Fitting a nanobody to the succinate dehydrogenase iron-sulfur subunit

How can one binder satisfy a surface where small hydrophobic side chains, polar groups and charges of both signs sit close together? Covering the greasy parts is favorable, but any polar group buried along the way needs a partner to replace water. That is the problem posed by this site on the succinate dehydrogenase iron-sulfur subunit from Enterobacteriaceae.

The target sequence is: MGTTRWEKRNIAEAIPIWKEELCTQCNHCVAACPHSAIRAKVVSPEAMEHAPASLHSLDVKSRDMRGQKYVLQVAPEDCTGCNLCVEVCPAKDRQNPEIKAINMMSRP

The starting nanobody (VHH) is: QVQLQESGGGLVQAGGSLRLSCAASRSSDGIAATNWYRQPPGMQRELVATIFDDGTLYYADSVKGRFTISRDRARNTVYLQMNSLKPEDTGVYYCNAMYYEGHYYDLEGYWGQGTQVTVSS

Predicted starting complex, target first:
Amino acid sequence: MGTTRWEKRNIAEAIPIWKEELCTQCNHCVAACPHSAIRAKVVSPEAMEHAPASLHSLDVKSRDMRGQKYVLQVAPEDCTGCNLCVEVCPAKDRQNPEIKAINMMSRP
Amino acid sequence: QVQLQESGGGLVQAGGSLRLSCAASRSSDGIAATNWYRQPPGMQRELVATIFDDGTLYYADSVKGRFTISRDRARNTVYLQMNSLKPEDTGVYYCNAMYYEGHYYDLEGYWGQGTQVTVSS
């Protein structure tokens, strides 16, 4: 990982935000992030009942994990704003292809 | 543990070509992606190219049309063919392989030690 930790002192103004309804669960964004700031997780439906209402999830597509939930999480403190996760995301909105399943959005 | 060994770096004149290799000590089963990064002198490490398990390819704009990533699953090796090299391509090139640990979504990344590429004018 090298020097990327030291860039965290200059917190990115924009971080990736997940638009789960477009997501195909391909994990490209996770696999390409050099800082491990974006992670996919599989959680039980029971665990989702105790999660904050703001936590979005999808049914896992993989047969091996049928019945589980897919969640994509971003650790903003680890993100440098490099945009790679958006660049490698293949999932686009049909009506507005600039909108993907993951997009860089300004922090509040 | 996965060991990654980069090779194929060296000194080349502008306009020349090099082929980098990243040999993994583990089979490609359970791999999510292999990434090539580079670190130019005095700069941050940047992504150059990716080959995903599903066959999708990514290239940084600065290398599109000049670099080609490929893999040989039988040899557990990923290649970066670098053509029309420019002095701006100078840097240490690192291979990074991302594997699923467990079943899904627990990705572990492994890094090689890097191979120097120097492009003289």

Every structure here is predicted, and every outcome is computed from those structures rather than measured. Numbering is sequential along each chain, without an antibody scheme. All mutations are in the binder, and each mutant is built on and compared with the reference, the best design so far.

Do D54L, Y104L and Y105W disrupt the binder's association with the target? Yes, predicted association is badly disrupted. In the reference, CDR2's Asp54 hydrogen-bonds to target His28, while CDR3's Tyr104 and Tyr105 rest on target Met65. Leucine cannot make that bond, but the mutant has no reliable docked model in which to locate the damage.

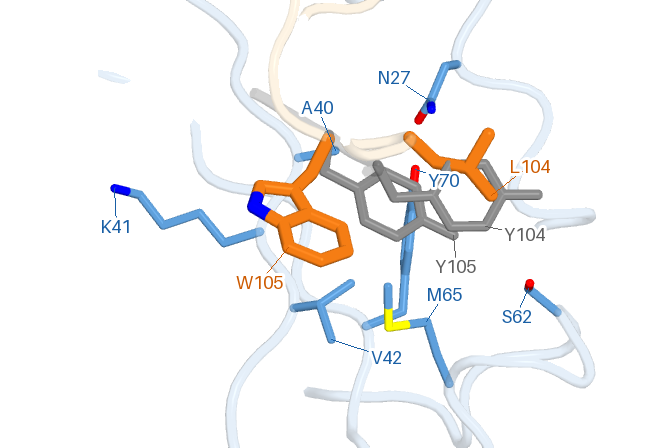
Y105W and Y104L near target Val42, Met65 and Tyr70, with old side chains gray, new ones orange and target residues blue. Only one of the repeated predictions is pictured each time, with dashes for its possible hydrogen bonds; only those that persist from model to model count as bonds in the text.

Do N35P, Y100T and L107I make the binder bind better? No, it is predicted to bind far worse. CDR1's Asn35 loses its hydrogen bond to the target's Ala31 backbone, and CDR3's Tyr100 loses its bond to target Asn27. Ile107 covers target Val30 and Ala31 as leucine did, so the polar losses are the likelier cause.

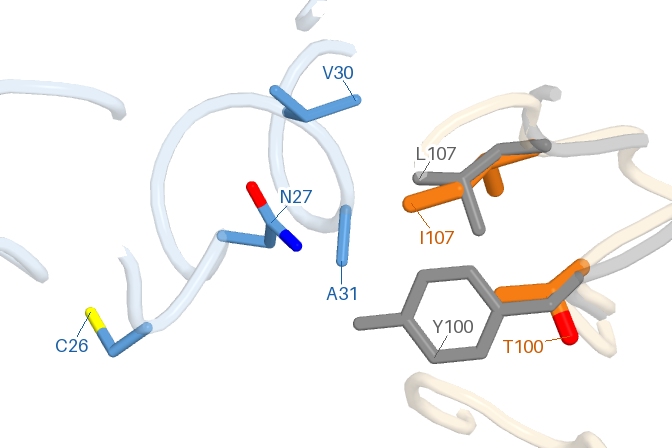
L107I and Y100T near target Asn27, Val30 and Ala31.

If built, would the D54A, Y104I mutant beat the reference? Probably not; it is expected to fall short. Alanine gives up the bond to target His28. Ile104 trades packing on target Met65 for a backbone bond to target Asn27, while binder Tyr100 and Tyr105 both lose contacts.

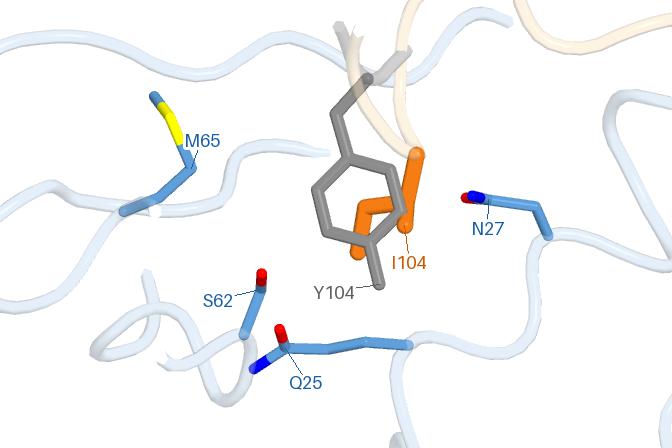
Y104I near target Asn27 and Met65.

Do M98K, Y105R and D106E, all in CDR3, disrupt association? No, predicted association is promoted, and this mutant becomes the reference. Met98 only packed on target Ala31; lysine also hydrogen-bonds to the backbone of target Val30, Ala31 and Cys33. Its positive amine plausibly suits these carbonyl oxygens at a helix end.

Where Asp106 had no steady partner, the longer glutamate forms a salt bridge with target Arg39 and lies against target Lys41. Arg105 keeps target Met65 but leaves Val42 and Tyr70, and binder Tyr104 now pairs with the target's Val42 backbone. The three mutations share the credit.

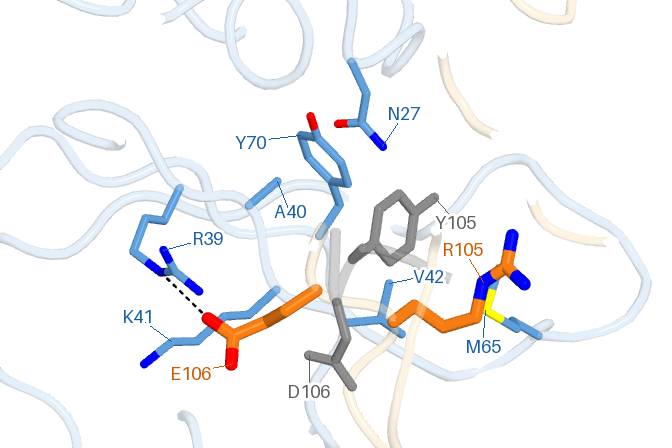
Y105R and D106E near target Arg39, Lys41, Val42 and Met65.

Do K98R and E106D improve binding? No, computed binding is worse, although both charges are preserved. Arg98 keeps the backbone bond to target Cys33 but not those to Val30 and Ala31. The shorter Asp106 loses target Arg39 and Lys41, only grazing Ala40. Shape and reach seem to matter alongside charge.

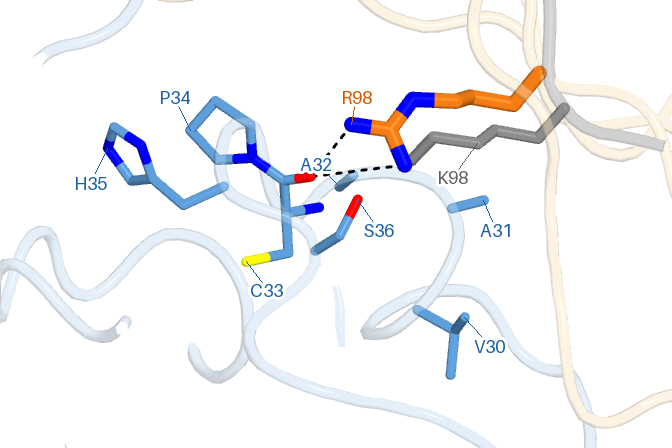
K98R near target Val30, Ala31 and Cys33.

Would a mutant with N96L and Y104N outdo the reference? Most likely, yes, and with better predicted binding it takes over as the reference. At the base of CDR3, Leu96 brushes target Cys33 and Pro34, where asparagine made no lasting contact. Asn104 keeps the backbone pairing with target Val42 and packs on target Lys41 instead of Val43. Framework Tyr37 gains target Leu84, though binder Lys98 loses its Ala31 bond. Either mutation could explain the gain.

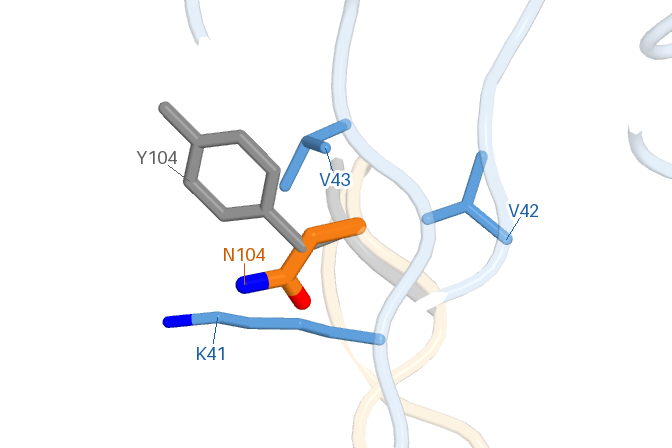
Y104N beside target Lys41, Val42 and Val43.

Do T56D, Y100F and G102D weaken association? Yes, the model has it weakened. Phe100 lacks the hydroxyl that bonded to target Asn27. CDR2's Asp56 packs on target His28 as threonine did, and CDR3's Asp102, like glycine, finds no steady partner. Binder Glu106 also loses its salt bridge.

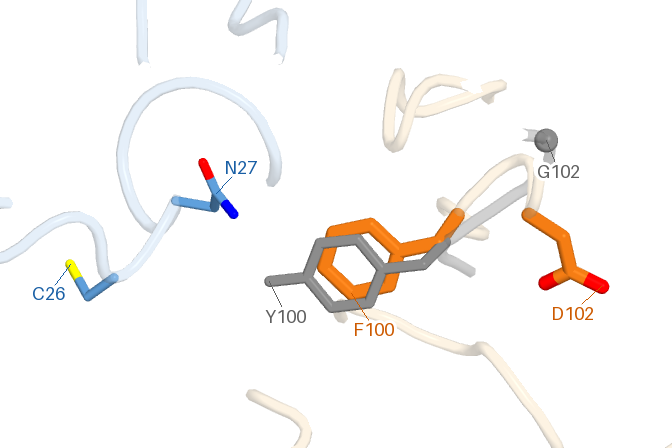
Y100F and G102D near target Cys26 and Asn27.

Does binding go up with G102S and L107F? No, predicted binding drops sharply. Ser102 stays clear of the target, while Phe107 adds target Asn27 to leucine's Val30 and Ala31. Binder Arg105 gains target Ser62 and Asp64, but the Tyr100 hydrogen bond and Glu106 salt bridge go. CDR3 appears to rearrange, and either mutation could be responsible.

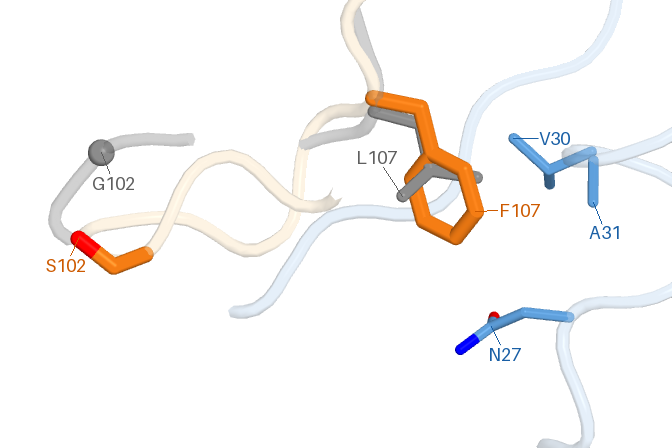
L107F and G102S near target Asn27, Val30 and Ala31.

Assuming the L96F, Y100P mutant were made, would it beat the reference? Probably not; it is expected to fall far short. Phe96 packs more fully on target Pro34, but Pro100 loses target Asn27, and binder residues 104 and 105 let go of target Lys41, Val42 and Met65. Proline's constrained backbone may distort the loop.

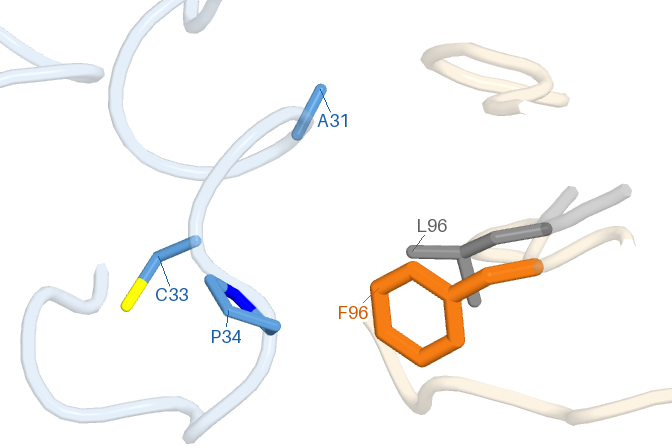
L96F near target Cys33 and Pro34.

Do N104L and L107W disrupt association? Yes, severely, according to the prediction. Leu104 keeps the backbone pairing and swaps target Lys41 for Val42 and Met65, while Trp107 extends to target Asn27. Binder Tyr100 loses its hydrogen bond and Glu106 leaves target Lys41. The added hydrophobic contact apparently does not compensate.

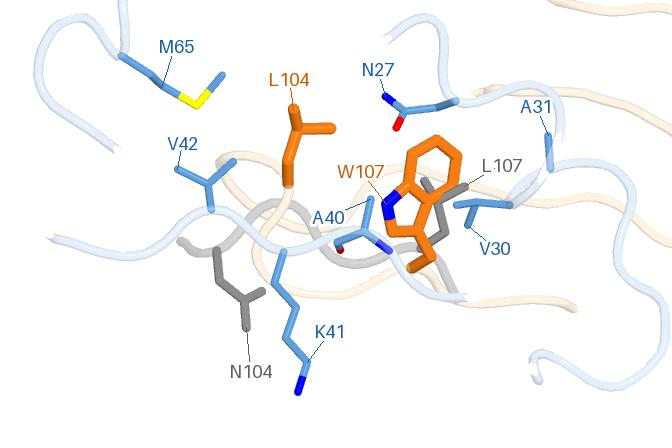
L107W and N104L near target Asn27, Val30, Val42 and Met65.

Do K98L, Y100G and L107V make for a better binder? No, binding is predicted to be much worse, and no credible complex emerges. The mutations remove the groups that bonded to the target's Val30 and Cys33 backbone and to its Asn27, and shorten the side chain covering its Val30 and Ala31. Their effects cannot be separated.

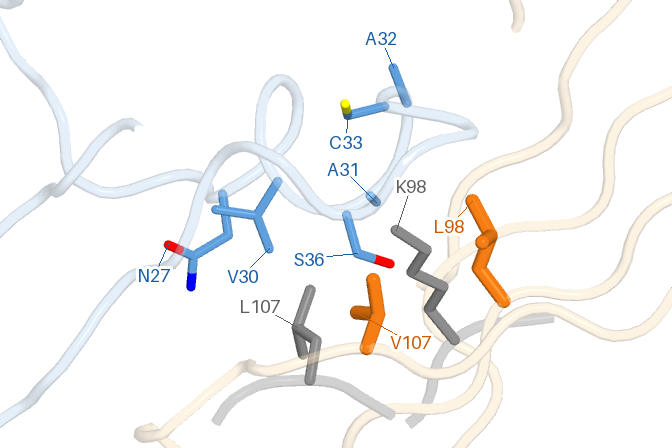
K98L and L107V near target Val30, Ala31 and Cys33.

Would restoring two starting residues, with K98M and R105Y, beat the reference? Probably not; the modelled mutant falls well behind. Tyr105 spreads from target Met65 onto Asn27, Ala40, Val42 and Tyr70, but Met98 cannot make lysine's backbone bonds. The binder shifts position and the Glu106 salt bridge breaks. Broader packing may be a poor substitute for polar anchoring here.

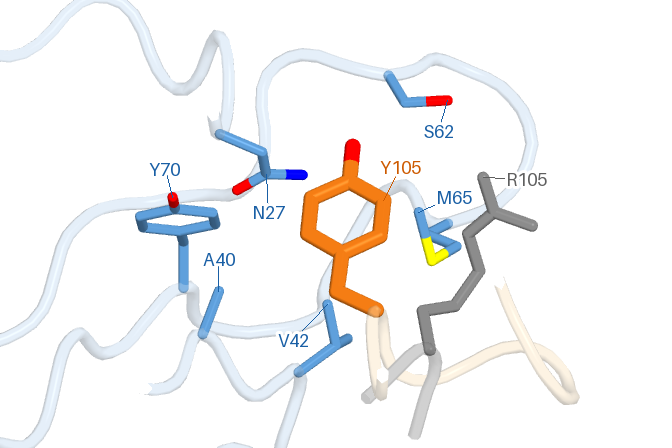
R105Y near target Asn27, Val42, Met65 and Tyr70.

Do D54E, K98E and L107F disrupt association? Yes, predicted association suffers greatly, with no trustworthy placement on the target. The mutations lengthen the partner of target His28, reverse the charge at 98 and enlarge residue 107. The reversal is a natural suspect, since a carboxylate cannot donate hydrogen bonds to the target's carbonyls.

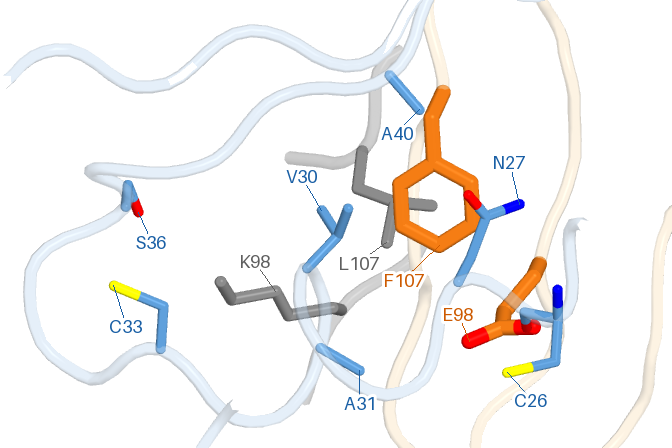
L107F and K98E near target Val30, Ala31 and Cys33.

Do A33G and L107F improve binding? Yes, predicted binding goes up, making this the new reference. CDR1's Gly33 only skims target Ala31, as alanine did, but neighboring binder Ala32 now packs on it. Phe107 keeps target Val30 and exchanges Ala31 for Asn27 and Ala40. Binder Tyr100 gives up its hydrogen bond and settles on target Val42 and Met65.

L107F fared badly alongside G102S, so its company seems to matter. Removing the methyl at 33 may allow a closer fit, but neither mutation is tested alone.

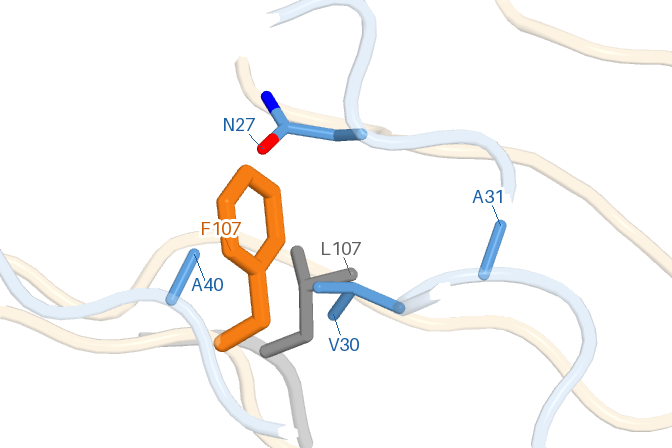
L107F near target Asn27, Val30, Ala31 and Ala40.

On this background, would K98M and R105Y beat the reference? Probably not; they are expected to leave it much weaker. Met98 again offers only packing in place of backbone bonds. Arg105 now pairs with the target's Val42 backbone and hydrogen-bonds to target Gln68; tyrosine loses both, despite packing widely. Binder Tyr100 also comes off target Val42 and Met65.

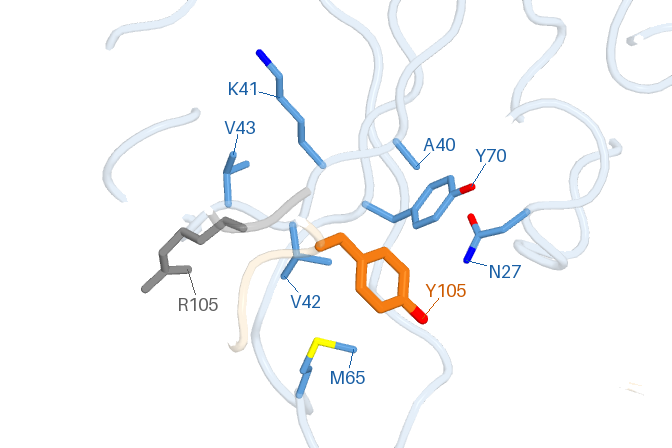
R105Y near target Lys41, Val42, Met65 and Tyr70.

Do F52D, E106I and F107S disrupt association? Yes, the predicted loss is large, and no dependable binding arrangement is found. CDR2's Phe52 covered target His28, Ala31 and Val88, and Phe107 covered target Val30. Small polar replacements probably strip away that packing, while Ile106 removes the negative charge beside target Lys41.

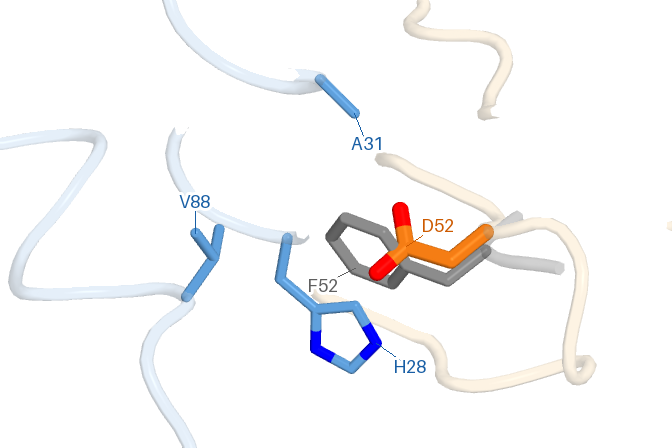
F52D near target His28, Ala31 and Val88.

Do F52I, D54N and R105S make the binder bind better? No, computed binding is far worse. They remove the ring and the charge beside target His28, along with the long side chain that reached target Gln68. Without a convincing model of the complex, the contacts cannot show which matters most.

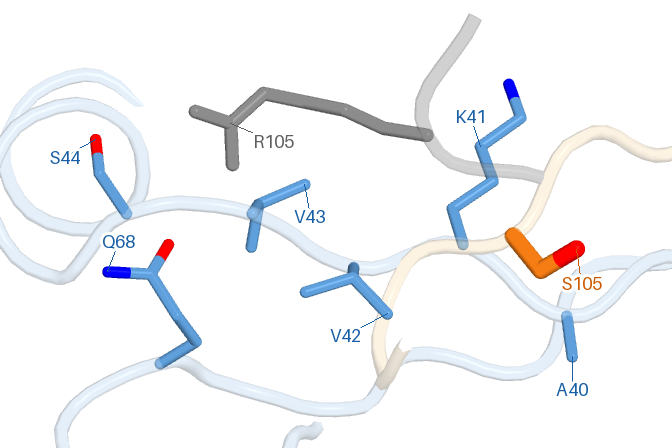
R105S, laid onto the reference's pose, near target Val42 and Gln68.

The best design is therefore the A33G, L107F mutant, which also carries N96L, M98K, Y104N, Y105R and D106E. Its interface is modelled with confidence, and it is predicted to bind far better than the starting nanobody.

Its sequence is: QVQLQESGGGLVQAGGSLRLSCAASRSSDGIAGTNWYRQPPGMQRELVATIFDDGTLYYADSVKGRFTISRDRARNTVYLQMNSLKPEDTGVYYCLAKYYEGHNREFEGYWGQGTQVTVSS

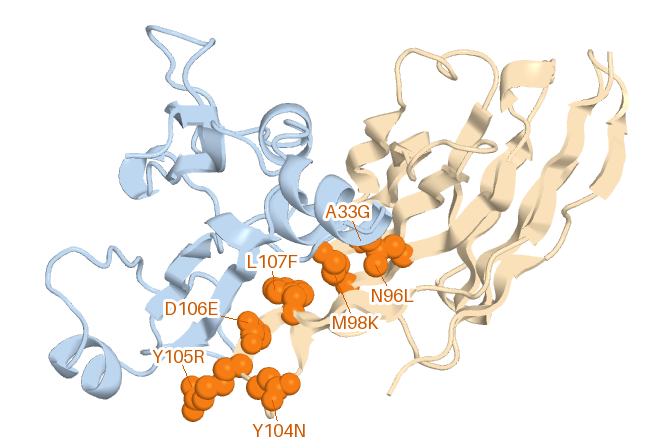
The final complex, with the target pale blue, the binder pale orange and side chains that differ from the start as orange spheres.

What does this target want from a binder? The predictions favor polar anchors surrounded by packing, though the mutations come in groups and each preference is an inference. In CDR3, they favor lysine at 98 for the target's Val30 and Cys33 carbonyls, arginine at 105 for its Val42 backbone and Gln68, and glutamate at 106 beside its Lys41. Tyr100 covers target Val42 and Met65, and Phe107, when paired with Gly33, fits against target Asn27, Val30 and Ala40.

Elsewhere, the favored designs keep binder Phe52 and Asp54 against target His28, Tyr58 bonded to target Glu87, and Asn35 and Tyr37 bonded to the target's helix backbone. The predictions argue against replacing Lys98, even with arginine, against proline at 35 or 100, against small polar residues at 52 and 107, and against trading the anchors at 98 and 105 for broader hydrophobic contact.